Mutating an antibody Fv against a Salmonella DUF3839 protein

The target is a DUF3839 domain-containing protein from Salmonella enterica, and the sequence used here may be just one domain of it.

Target sequence: MTRNTIMKVNAAIRWHQQGEALKNNLENIACQCCDEDKEGDVYEIAMLIDHVNNGKKLKQIKLTLPGFAK

The site is a mostly helical stretch from Glu27 to Asp50, where acidic side chains lie among small and hydrophobic ones. The binder is an antibody Fv.

Starting design: VH: QVQLVESGGGVVQPGRSLRLSCAASGFTFSDYGMHWVRQTPDRGLEWVAIIRYDGSEKFYADSVKGRFTISRDNYKNTLYLQMNSLRAEDTAVYFCARSNRPKRKFTPIAYWGQGTLVTVSS VL: DIQMTQSPSTLSASVGDRVTITCRASQSIIRFLAWYQQKPGKAPKLLIYKSSNLQTGVPSRFSGSGSGTEFTLTISGLQPDDFVTYYCLQYRPPYTFGQGTKVEIK

In silico complex, binder last:
């Protein structure tokens, strides 16, 4: 996922934690990614939605800062 | 005002090739993704292929992958479908169709031509 | 490829009825589902996109709902022109149509 998409996903996880509200917010983020031609991000968010549908909680996604690669 | 006119349909023998054309007018052709969709009375609508507005990417249904090629000429405002190794099950009405929104992959089909009949028969 | 299962295949109803048509995707398509109407001898017409967004010029008796893998088209107060065939389309590439639902007069 791109950095801006990760930030939006992490915000949704922070505010909603689980359930239908989190799922709906992730679907909205995926629709925005579709409008921006970020197809890889759409696919990855779809997998996160599947996690929520299986009753699993999502964790914050790590951001990798530019210029600090290991 | 959006107009899509298919041509090139006809009767061909199995194993032969046919090329469909679609003349587009009433919109900026080079801004929109284009599709081929086919239909039979017993199988209904079947999506066949999409080509991006600039021709940079193409996607195919599994049923036609390796046999059909979608292409476009943005100077002539024309969409093409090259159909090789035709089979009886390829018999259908073929529609040329345009995406709803410009420059998007994740957008529905909004405008359709009248269709051209392809019959693959001995 | 994502398979779409549309049900029922045929639906009998009367003018004024409320009917529901269902499509189910083999994997999440988020909200990337459209509904089409097709009259005999005509090209399909887009009714609804993004699961619930009504296309311009489509009567408000048509409505859609759903997300993920389960989607419905509802027609409230069937009119004589509505006794035709309906298709869903998932539009996560590669695209896939449902098998269609013919709505017939009872």
């Amino acid at each position: 996922m791109t950095r801006n998409t990760i930030m939006k996903v992490n915000a949704a996880i922070r505010w909603h934690q689980q359930g239908e509200a989190l799922k709906n917010n992730l679907e909205n983020i995926a629709c925005q990614c579709c409008d921006e031609d970020k197809e890889g991000d759409v696919y990855e968010i779809a997998m996160l939605i599947d996690h929520v549908n299986n009753g699993k909680k999502l964790k914050q996604i790590k951001l990798t800062l530019p210029g600090f690669a290991k | 005002q959006v107009q899509l006119v298919e041509s090139g349909g006809g009767v061909v023998q199995p194993g032969r090739s046919l090329r469909l054309s679609c003349a587009a007018s009433g919109f900026t052709f080079s801004d929109y993704g284009m599709h081929w969709v086919r239909q039979t009375p017993d199988r209904g609508l079947e999506w066949v292929a999409i080509i991006r507005y600039d021709g940079s990417e193409k996607f195919y249904a599994d049923s036609v992958k390796g046999r059909f090629t979608i292409s476009r000429d943005n100077y002539k405002n024309t969409l093409y479908l090259q159909m090789n190794s035709l089979r009886a099950e390829d018999t259908a009405v073929y529609f040329c169709a345009r995406s709803n929104r410009p420059k998007r992959k994740f957008t529905p089909i909004a405008y359709w031509g009248q269709g051209t009949l392809v019959t693959v028969s001995s | 490829d994502i398979q779409m299962t549309q049900s029922p295949s045929t639906l009998s109803a009367s003018v004024g009825d409320r009917v529901t048509i269902t499509c189910r995707a083999s994997q999440s398509i988020i909200r990337f589902l459209a509904w089409y109407q097709q009259k005999p001898g005509k090209a399909p017409k887009l009714l609804i996109y993004k699961s619930s967004n009504l296309q311009t010029g489509v009567p408000s008796r048509f409505s859609g709902s759903g997300s993920g893998t389960e989607f419905t088209l509802t027609i409230s107060g069937l009119q004589p022109d509505d006794f035709v065939t309906y298709y869903c389309l998932q539009y996560r590439p590669p695209y896939t149509f449902g098998q269609g639902t013919k709505v017939e007069i009872k």

Binder residues carry H: for the heavy chain or L: for the light chain, and residues without a prefix belong to the target. Numbering runs sequentially along each chain rather than by an antibody scheme. All structures and outcomes here are computed, and none has been tested by experiment.

At the start, H:Lys105 and H:Phe106 lie against Glu39, with H:Phe106 also reaching Val42. L:Ile30, L:Arg31 and L:Phe32 cover the neighboring helical surface, L:Lys50 pairs with Asp35, and L:Ser67 hydrogen bonds to Glu27. Each trial mutates the best design so far and is compared with it.

Trial 1. Problem: What happens when three consecutive CDR-H3 residues change, in H:R104P/K105R/F106Y? Solution: The predicted effect is negative. Beforehand, H:Arg104 grazes Cys34, Asp35 and Asp37, while its two neighbors rest on Glu39. The variant has no reliable pose, so its contacts cannot be read. Proline restricts the backbone and removes a positive charge near acidic residues, but no single mutation can be blamed. The starting design stays.

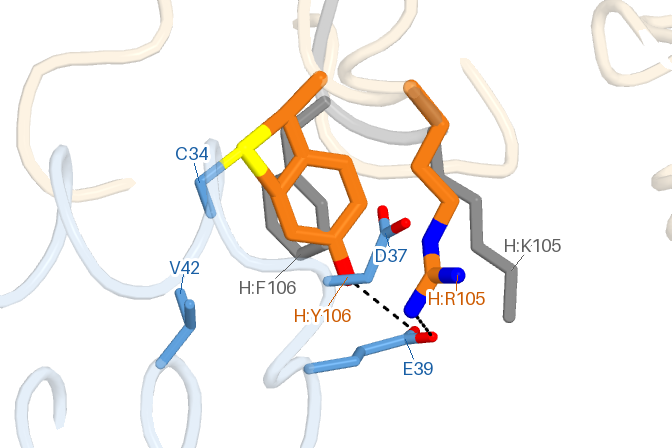
H:F106Y and H:K105R near target Cys34, Asp37, Glu39 and Val42, with old side chains in gray, new ones in orange and target residues in blue. The close-ups each come from a single predicted structure, whose polar contacts are dashed; the text goes by what most predictions agree on, which may be fewer bonds.

Trial 2. Problem: How does H:R104K fare alone, exchanging one basic CDR-H3 residue for another? Solution: It is computed to be unfavorable and is dropped. The arginine only brushes Cys34, Asp35 and Asp37, yet with lysine the Fv finds no dependable placement. Since the charge is preserved, such faint contacts do not explain the result.

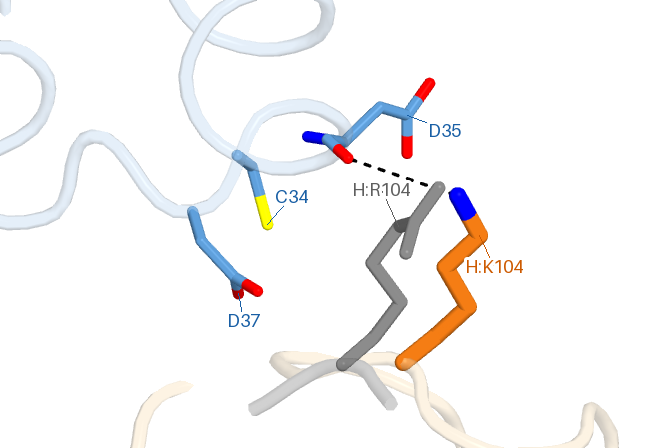
H:R104K beside target Cys34, Asp35 and Asp37.

Trial 3. Problem: What does shortening an amide side chain in CDR-L1 do, with L:Q27N? Solution: It is predicted to be harmless, with no clear gain. L:Gln27 has no stable partner, and the asparagine just skims Asp50. Elsewhere, L:Ile30 picks up Cys31 while H:Phe106 lets go of Val42, changes that may offset each other. The starting design is retained.

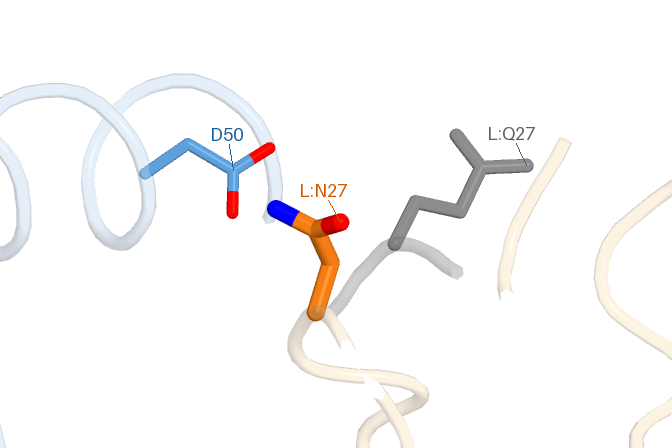
L:Q27N with target Asp50.

Trial 4. Problem: What follows from H:K105R/F106L in CDR-H3 together with L:P94S in CDR-L3? Solution: The variant is predicted to bind about as well as before. Where H:Lys105 simply leans on Glu39, the arginine adds a salt bridge and a backbone hydrogen bond. H:Leu106 keeps the phenylalanine's contact with Val42 but trades Glu39 for Cys34. Neither proline nor serine at L:94 engages the target steadily. New polar bonds need not improve a design overall, and these mutations are not kept.

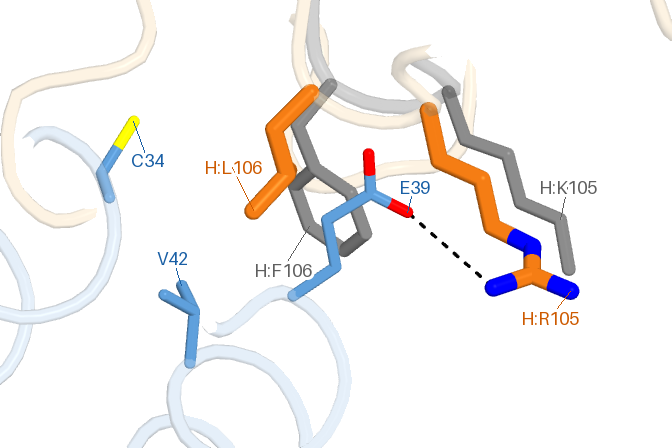
H:F106L and H:K105R near target Cys34, Glu39 and Val42, with the old binder laid onto the new pose.

Trial 5. Problem: How does the Fv respond to H:R104G in CDR-H3 combined with L:I30P/R31K in CDR-L1? Solution: This is a better predicted binder, and it becomes the best design so far. The pose shifts. L:Ile30 spans Glu27, Ala30, Ala46 and Ile49, whereas the compact proline sits on Ala30 and Val42. L:Lys31 gives up the arginine's hydrogen bond to Asn28, keeps Cys31, and adds Cys34 and a salt bridge to Asp35. H:Gly104 only grazes Glu39, away from the arginine's former neighbors. Meanwhile, H:Phe106 leaves Val42, and H:Arg101 moves against Asp37, hydrogen bonding to its backbone and forming a salt bridge with Glu39. Better charge pairing plausibly accounts for the gain, but the credit belongs to the three mutations together.

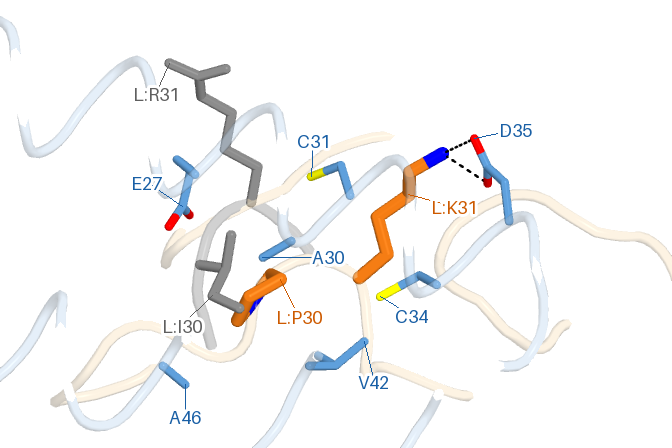
L:I30P and L:R31K among target Glu27, Ala30, Cys31, Cys34, Asp35, Val42 and Ala46.

Trial 6. Problem: What comes of H:G104R/K105L/F106Y, which returns arginine to CDR-H3 and alters the next two residues? Solution: The variant is predicted to bind far worse. In the parent, H:Gly104 and H:Lys105 are in light contact with Glu39, and H:Phe106 lies on Glu39 and Tyr43. No credible pose survives. The shifted loop may need glycine's flexibility or lysine's charge, but this trial cannot separate the causes. The trial 5 design stands.

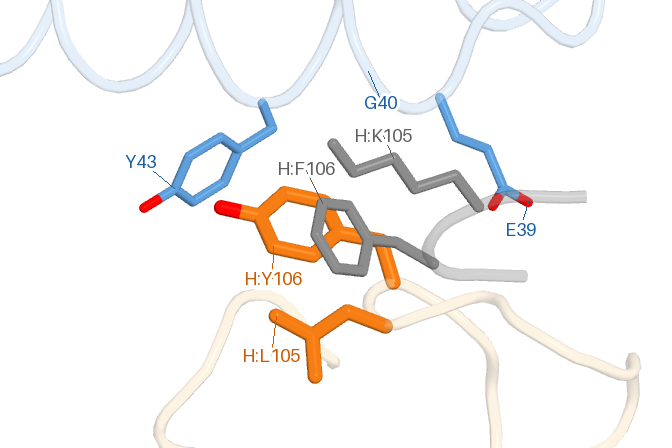
H:F106Y and H:K105L near target Glu39, Gly40 and Tyr43.

Trial 7. Problem: What is the effect of L:R92S, which puts a small polar residue into CDR-L3? Solution: It is predicted to be very harmful and is discarded. L:Arg92 lies along Tyr43 and Ala46 and ends in a salt bridge with Asp50. With serine, the complex has no trustworthy arrangement. Serine offers neither the length nor the charge, so it probably forfeits both kinds of interaction.

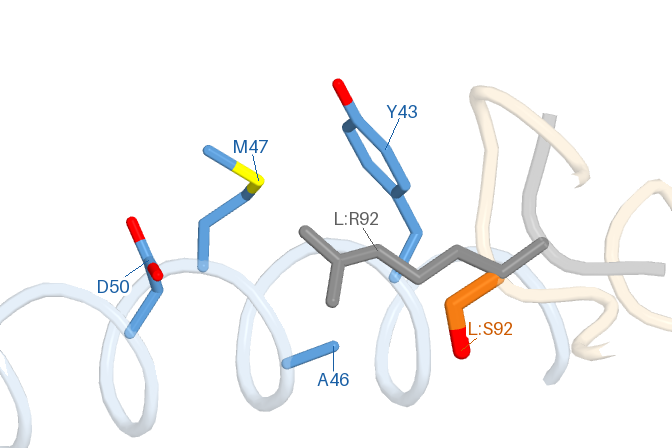
L:R92S with target Tyr43, Ala46, Met47 and Asp50.

Trial 8. Problem: What about the next position in CDR-L3, with L:P93Q? Solution: The predicted effect is strongly negative, so proline stays. L:Pro93 rests against Tyr43, while the glutamine variant cannot be placed with confidence. Proline rings often pack well on aromatic rings, and this one may also hold the loop in shape for L:Arg92.

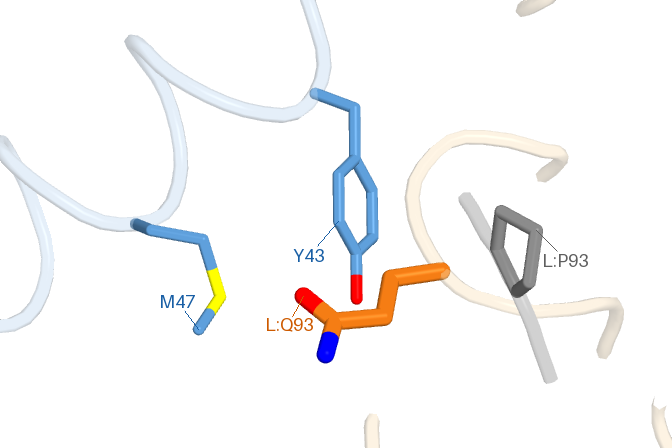
L:P93Q near target Tyr43 and Met47, with the variant laid onto the earlier design's pose.

Trial 9. Problem: What does L:Q27N in CDR-L1 do when made on the trial 5 design? Solution: It is computed to be highly favorable and is carried forward. The glutamine only brushes Asp50, but the asparagine hydrogen bonds to it, and neighboring L:Ser28 settles against Ile49. The shifted pose apparently puts the shorter amide at a suitable distance from the carboxylate. The same mutation makes little difference in trial 3, so its value depends on the surrounding design.

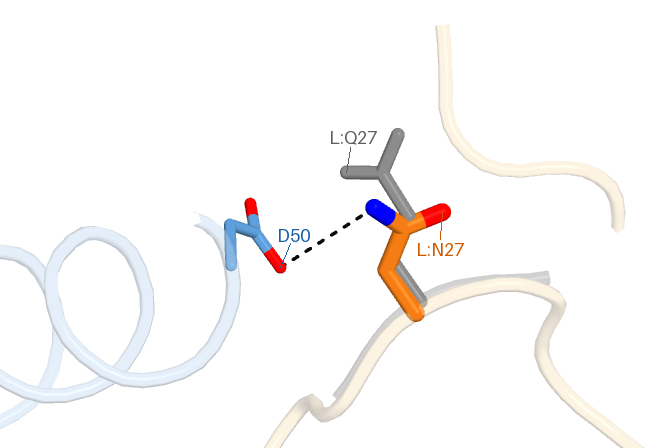
L:Q27N beside target Asp50.

Trial 10. Problem: How do H:K105L/T107V in CDR-H3 and L:P93Q in CDR-L3 fare together? Solution: They give a much poorer predicted binder and are set aside. Originally, H:Lys105 skims Glu39 and Gly40, H:Thr107 presses on Glu39, and L:Pro93 meets Tyr43. Afterward, no pose is convincing. The heavy-chain mutations remove polar groups beside an acid, but L:P93Q is damaging alone in trial 8 and could suffice here.

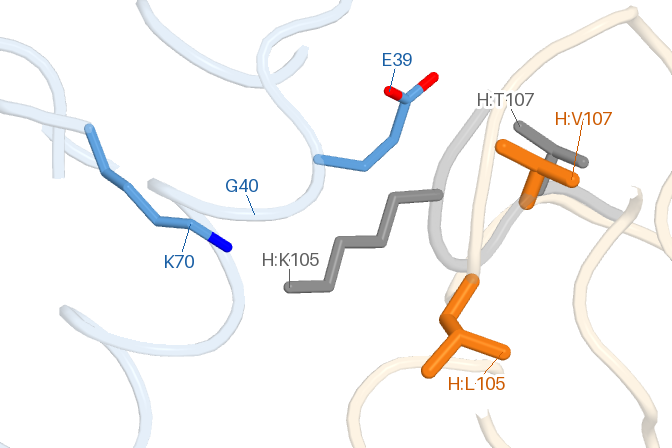
H:K105L and H:T107V near target Glu39, Gly40 and Lys70, with the variant laid onto the earlier design's pose.

Trial 11. Problem: What results from H:R101Q/F106L in CDR-H3 plus L:F32G in CDR-L1? Solution: The combination is computed to be strongly unfavorable and is not adopted. H:Arg101 engages Asp37 and Glu39, H:Phe106 covers Glu39 and Tyr43, and L:Phe32 sits on Cys34, Glu39 and Val42. The variant has no well-defined pose. Losing a charge and two aromatic rings probably strips the middle of the interface, although each mutation's share is unknown.

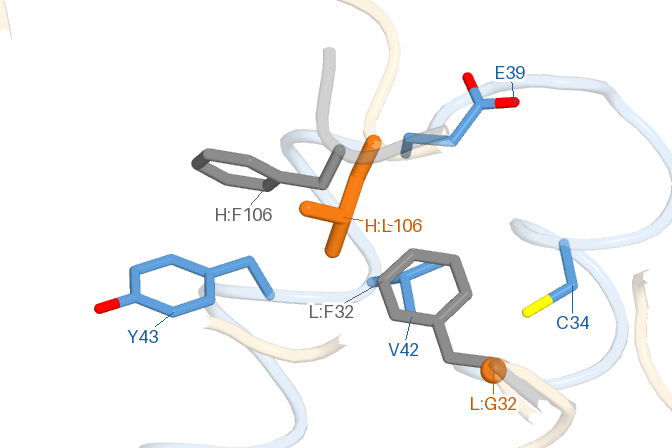
H:F106L and L:F32G among target Cys34, Glu39, Val42 and Tyr43.

Trial 12. Problem: What does adding a hydroxyl to a CDR-H3 ring do, with H:F106Y alone? Solution: It is predicted to be helpful, and the variant is now the best design so far. Tyrosine lies on Glu39 and Tyr43 just as phenylalanine does, so the contacts do not reveal why. A more polar ring may suit the acidic neighbor. This mutation is also part of trials 1 and 6, a reminder that an unfavorable combination can contain a useful change.

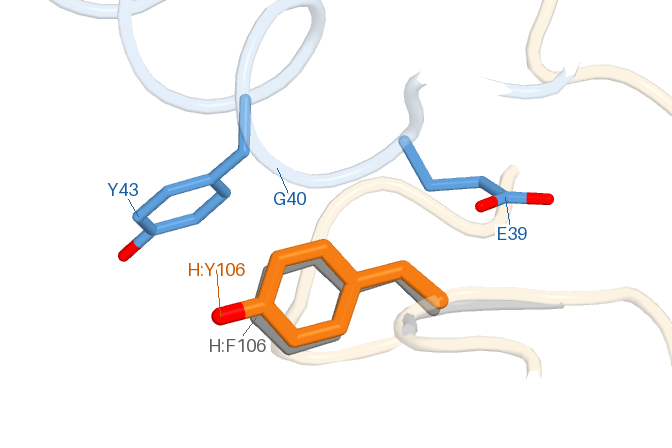
H:F106Y with target Glu39, Gly40 and Tyr43.

Trial 13. Problem: How does a flexible side chain perform at that position, in H:Y106M? Solution: The design is predicted to bind much worse, and tyrosine is kept. Methionine still touches Glu39 and Tyr43, but H:Arg101 loses its packing and backbone hydrogen bond at Asp37, and H:Thr107 comes off Glu39. In this pose, a rigid ring may brace the rest of CDR-H3 against the target.

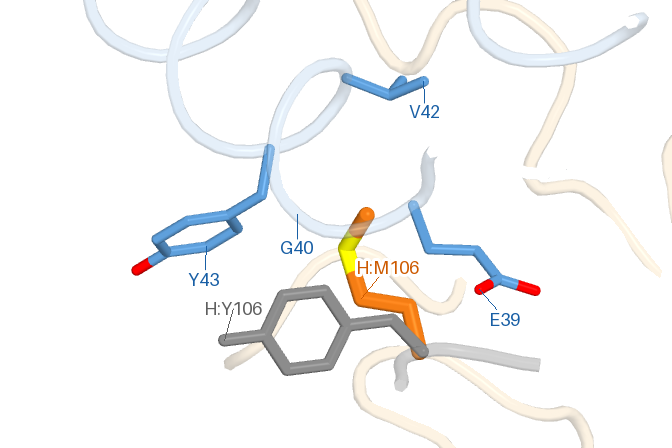
H:Y106M near target Glu39, Gly40, Val42 and Tyr43.

Trial 14. Problem: What happens when H:K105N puts a neutral amide into CDR-H3? Solution: The predicted effect is negative, and lysine remains. Both residues make only glancing contact with Glu39 and Gly40. The contacts offer no explanation, though lysine's charge may attract this acidic surface without a direct salt bridge.

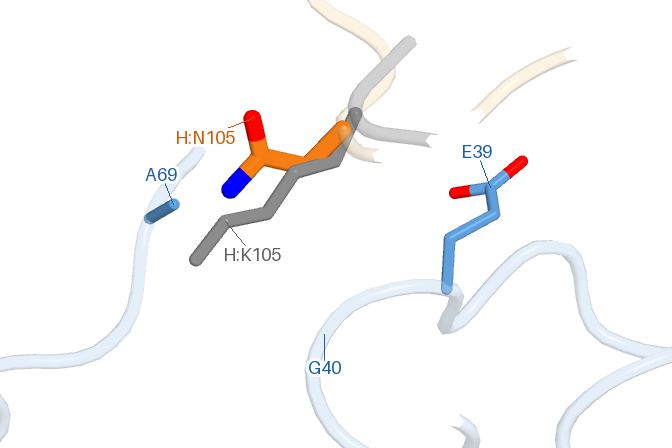
H:K105N near target Glu39, Gly40 and Ala69.

Trial 15. Problem: What follows when L:P30V places a branched hydrophobic residue in CDR-L1? Solution: It is predicted to be very harmful and is left behind. Valine keeps proline's contacts with Ala30 and Val42 and adds Cys31. However, H:Arg101 slips off Asp37 and H:Thr107 off Glu39. Proline's shape or fixed backbone may set the angle of the whole Fv, so that a local gain costs contacts in the other chain.

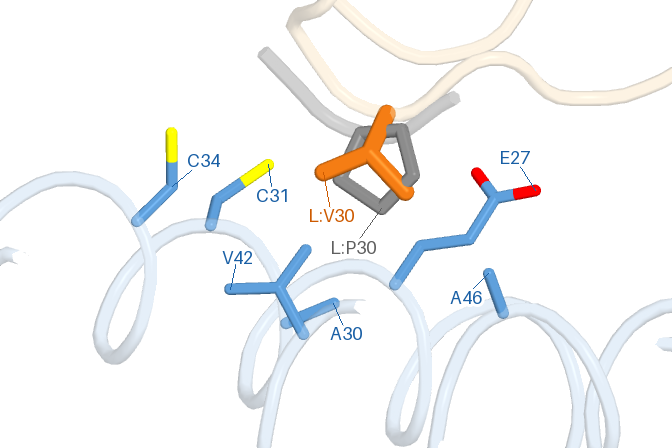
L:P30V among target Glu27, Ala30, Cys31, Cys34, Val42 and Ala46.

Trial 16. Problem: How does an aromatic residue fare in CDR-L3, with L:P93Y? Solution: This is a far poorer predicted binder, so proline is retained. The tyrosine only grazes Tyr43, against which proline sits closely. L:Pro30 gains Ala46, but H:Arg101 and H:Thr107 again lose Asp37 and Glu39, respectively. Taken with trial 8, this suggests that the position needs proline's compact, rigid ring.

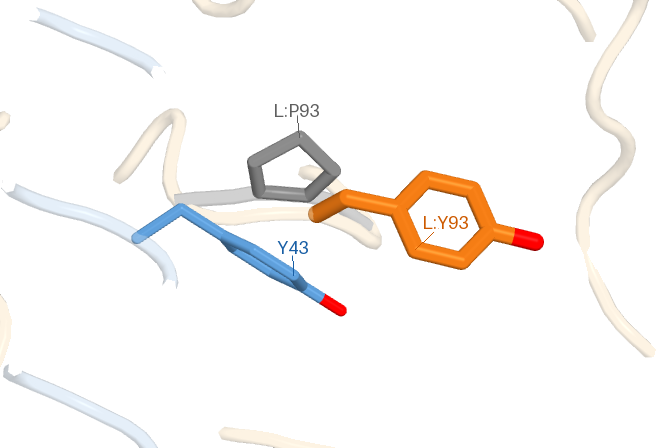
L:P93Y beside target Tyr43.

Trial 17. Problem: What does enlarging a CDR-L1 hydroxyl residue do, with L:S28Y? Solution: It is computed to be very unfavorable and is not kept. L:Ser28 hydrogen bonds to Glu27 and touches Ile49. Tyrosine bonds to the backbone of Glu27 instead and spreads over Glu27, Ala46 and Ile49. The broader contact does not account for the decline, although serine's hydrogen bond may be better placed or the ring may fit awkwardly.

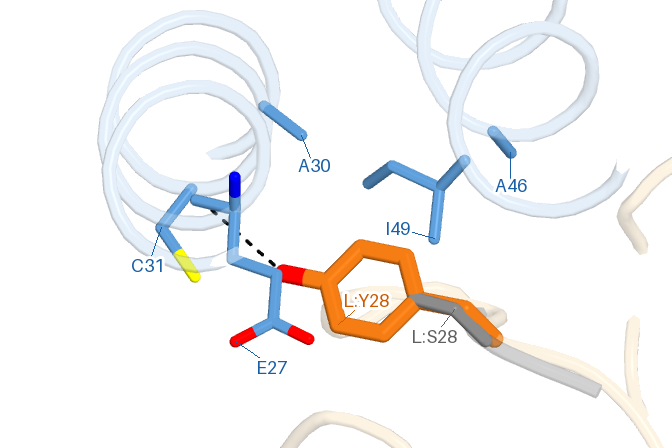
L:S28Y among target Glu27, Ala30, Cys31, Ala46 and Ile49.

The best design overall comes from trial 12 and carries H:R104G/F106Y and L:Q27N/I30P/R31K. It is predicted to bind far better than the starting design, with moderate confidence in the modelled interface.

Final design: VH: QVQLVESGGGVVQPGRSLRLSCAASGFTFSDYGMHWVRQTPDRGLEWVAIIRYDGSEKFYADSVKGRFTISRDNYKNTLYLQMNSLRAEDTAVYFCARSNRPKGKYTPIAYWGQGTLVTVSS VL: DIQMTQSPSTLSASVGDRVTITCRASNSIPKFLAWYQQKPGKAPKLLIYKSSNLQTGVPSRFSGSGSGTEFTLTISGLQPDDFVTYYCLQYRPPYTFGQGTKVEIK

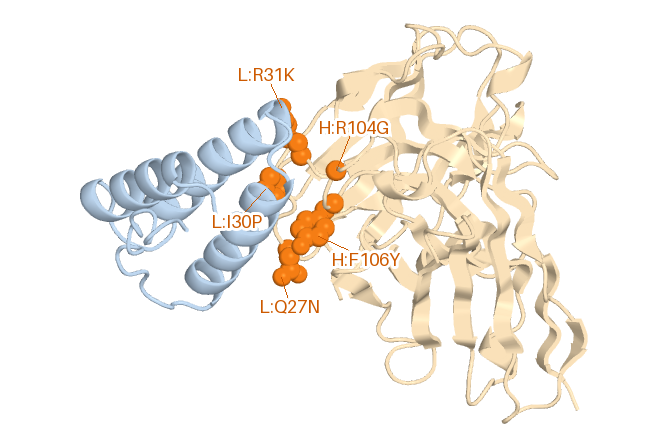
The whole final complex, with the target in pale blue, the binder in pale orange and side chains that differ from the start as orange spheres.

What does this target want from a binder? The predictions favor positive and polar groups facing its acids. L:Arg92 and L:Asn27 meet Asp50, L:Ser28 meets Glu27, L:Lys31 pairs with Asp35, and L:Lys50 with Asp37. H:Arg101 links the Asp37 backbone with Glu39, which H:Thr107 also touches, and lysine is preferred to asparagine at nearby H:105.

Between the charges, the predictions favor rings: proline at L:30 on Ala30 and Val42, proline at L:93 on Tyr43, and tyrosine at H:106 on Glu39 and Tyr43. L:Phe32 covers Cys34 and Val42, though it is never mutated alone, and H:Gly104 is supported only as part of a combination. The predictions argue against replacing either proline, shortening L:Arg92, putting methionine at H:106 or adding bulk at L:28. They also discourage gaining a local contact at the price of pulling CDR-H3 away from Asp37 and Glu39.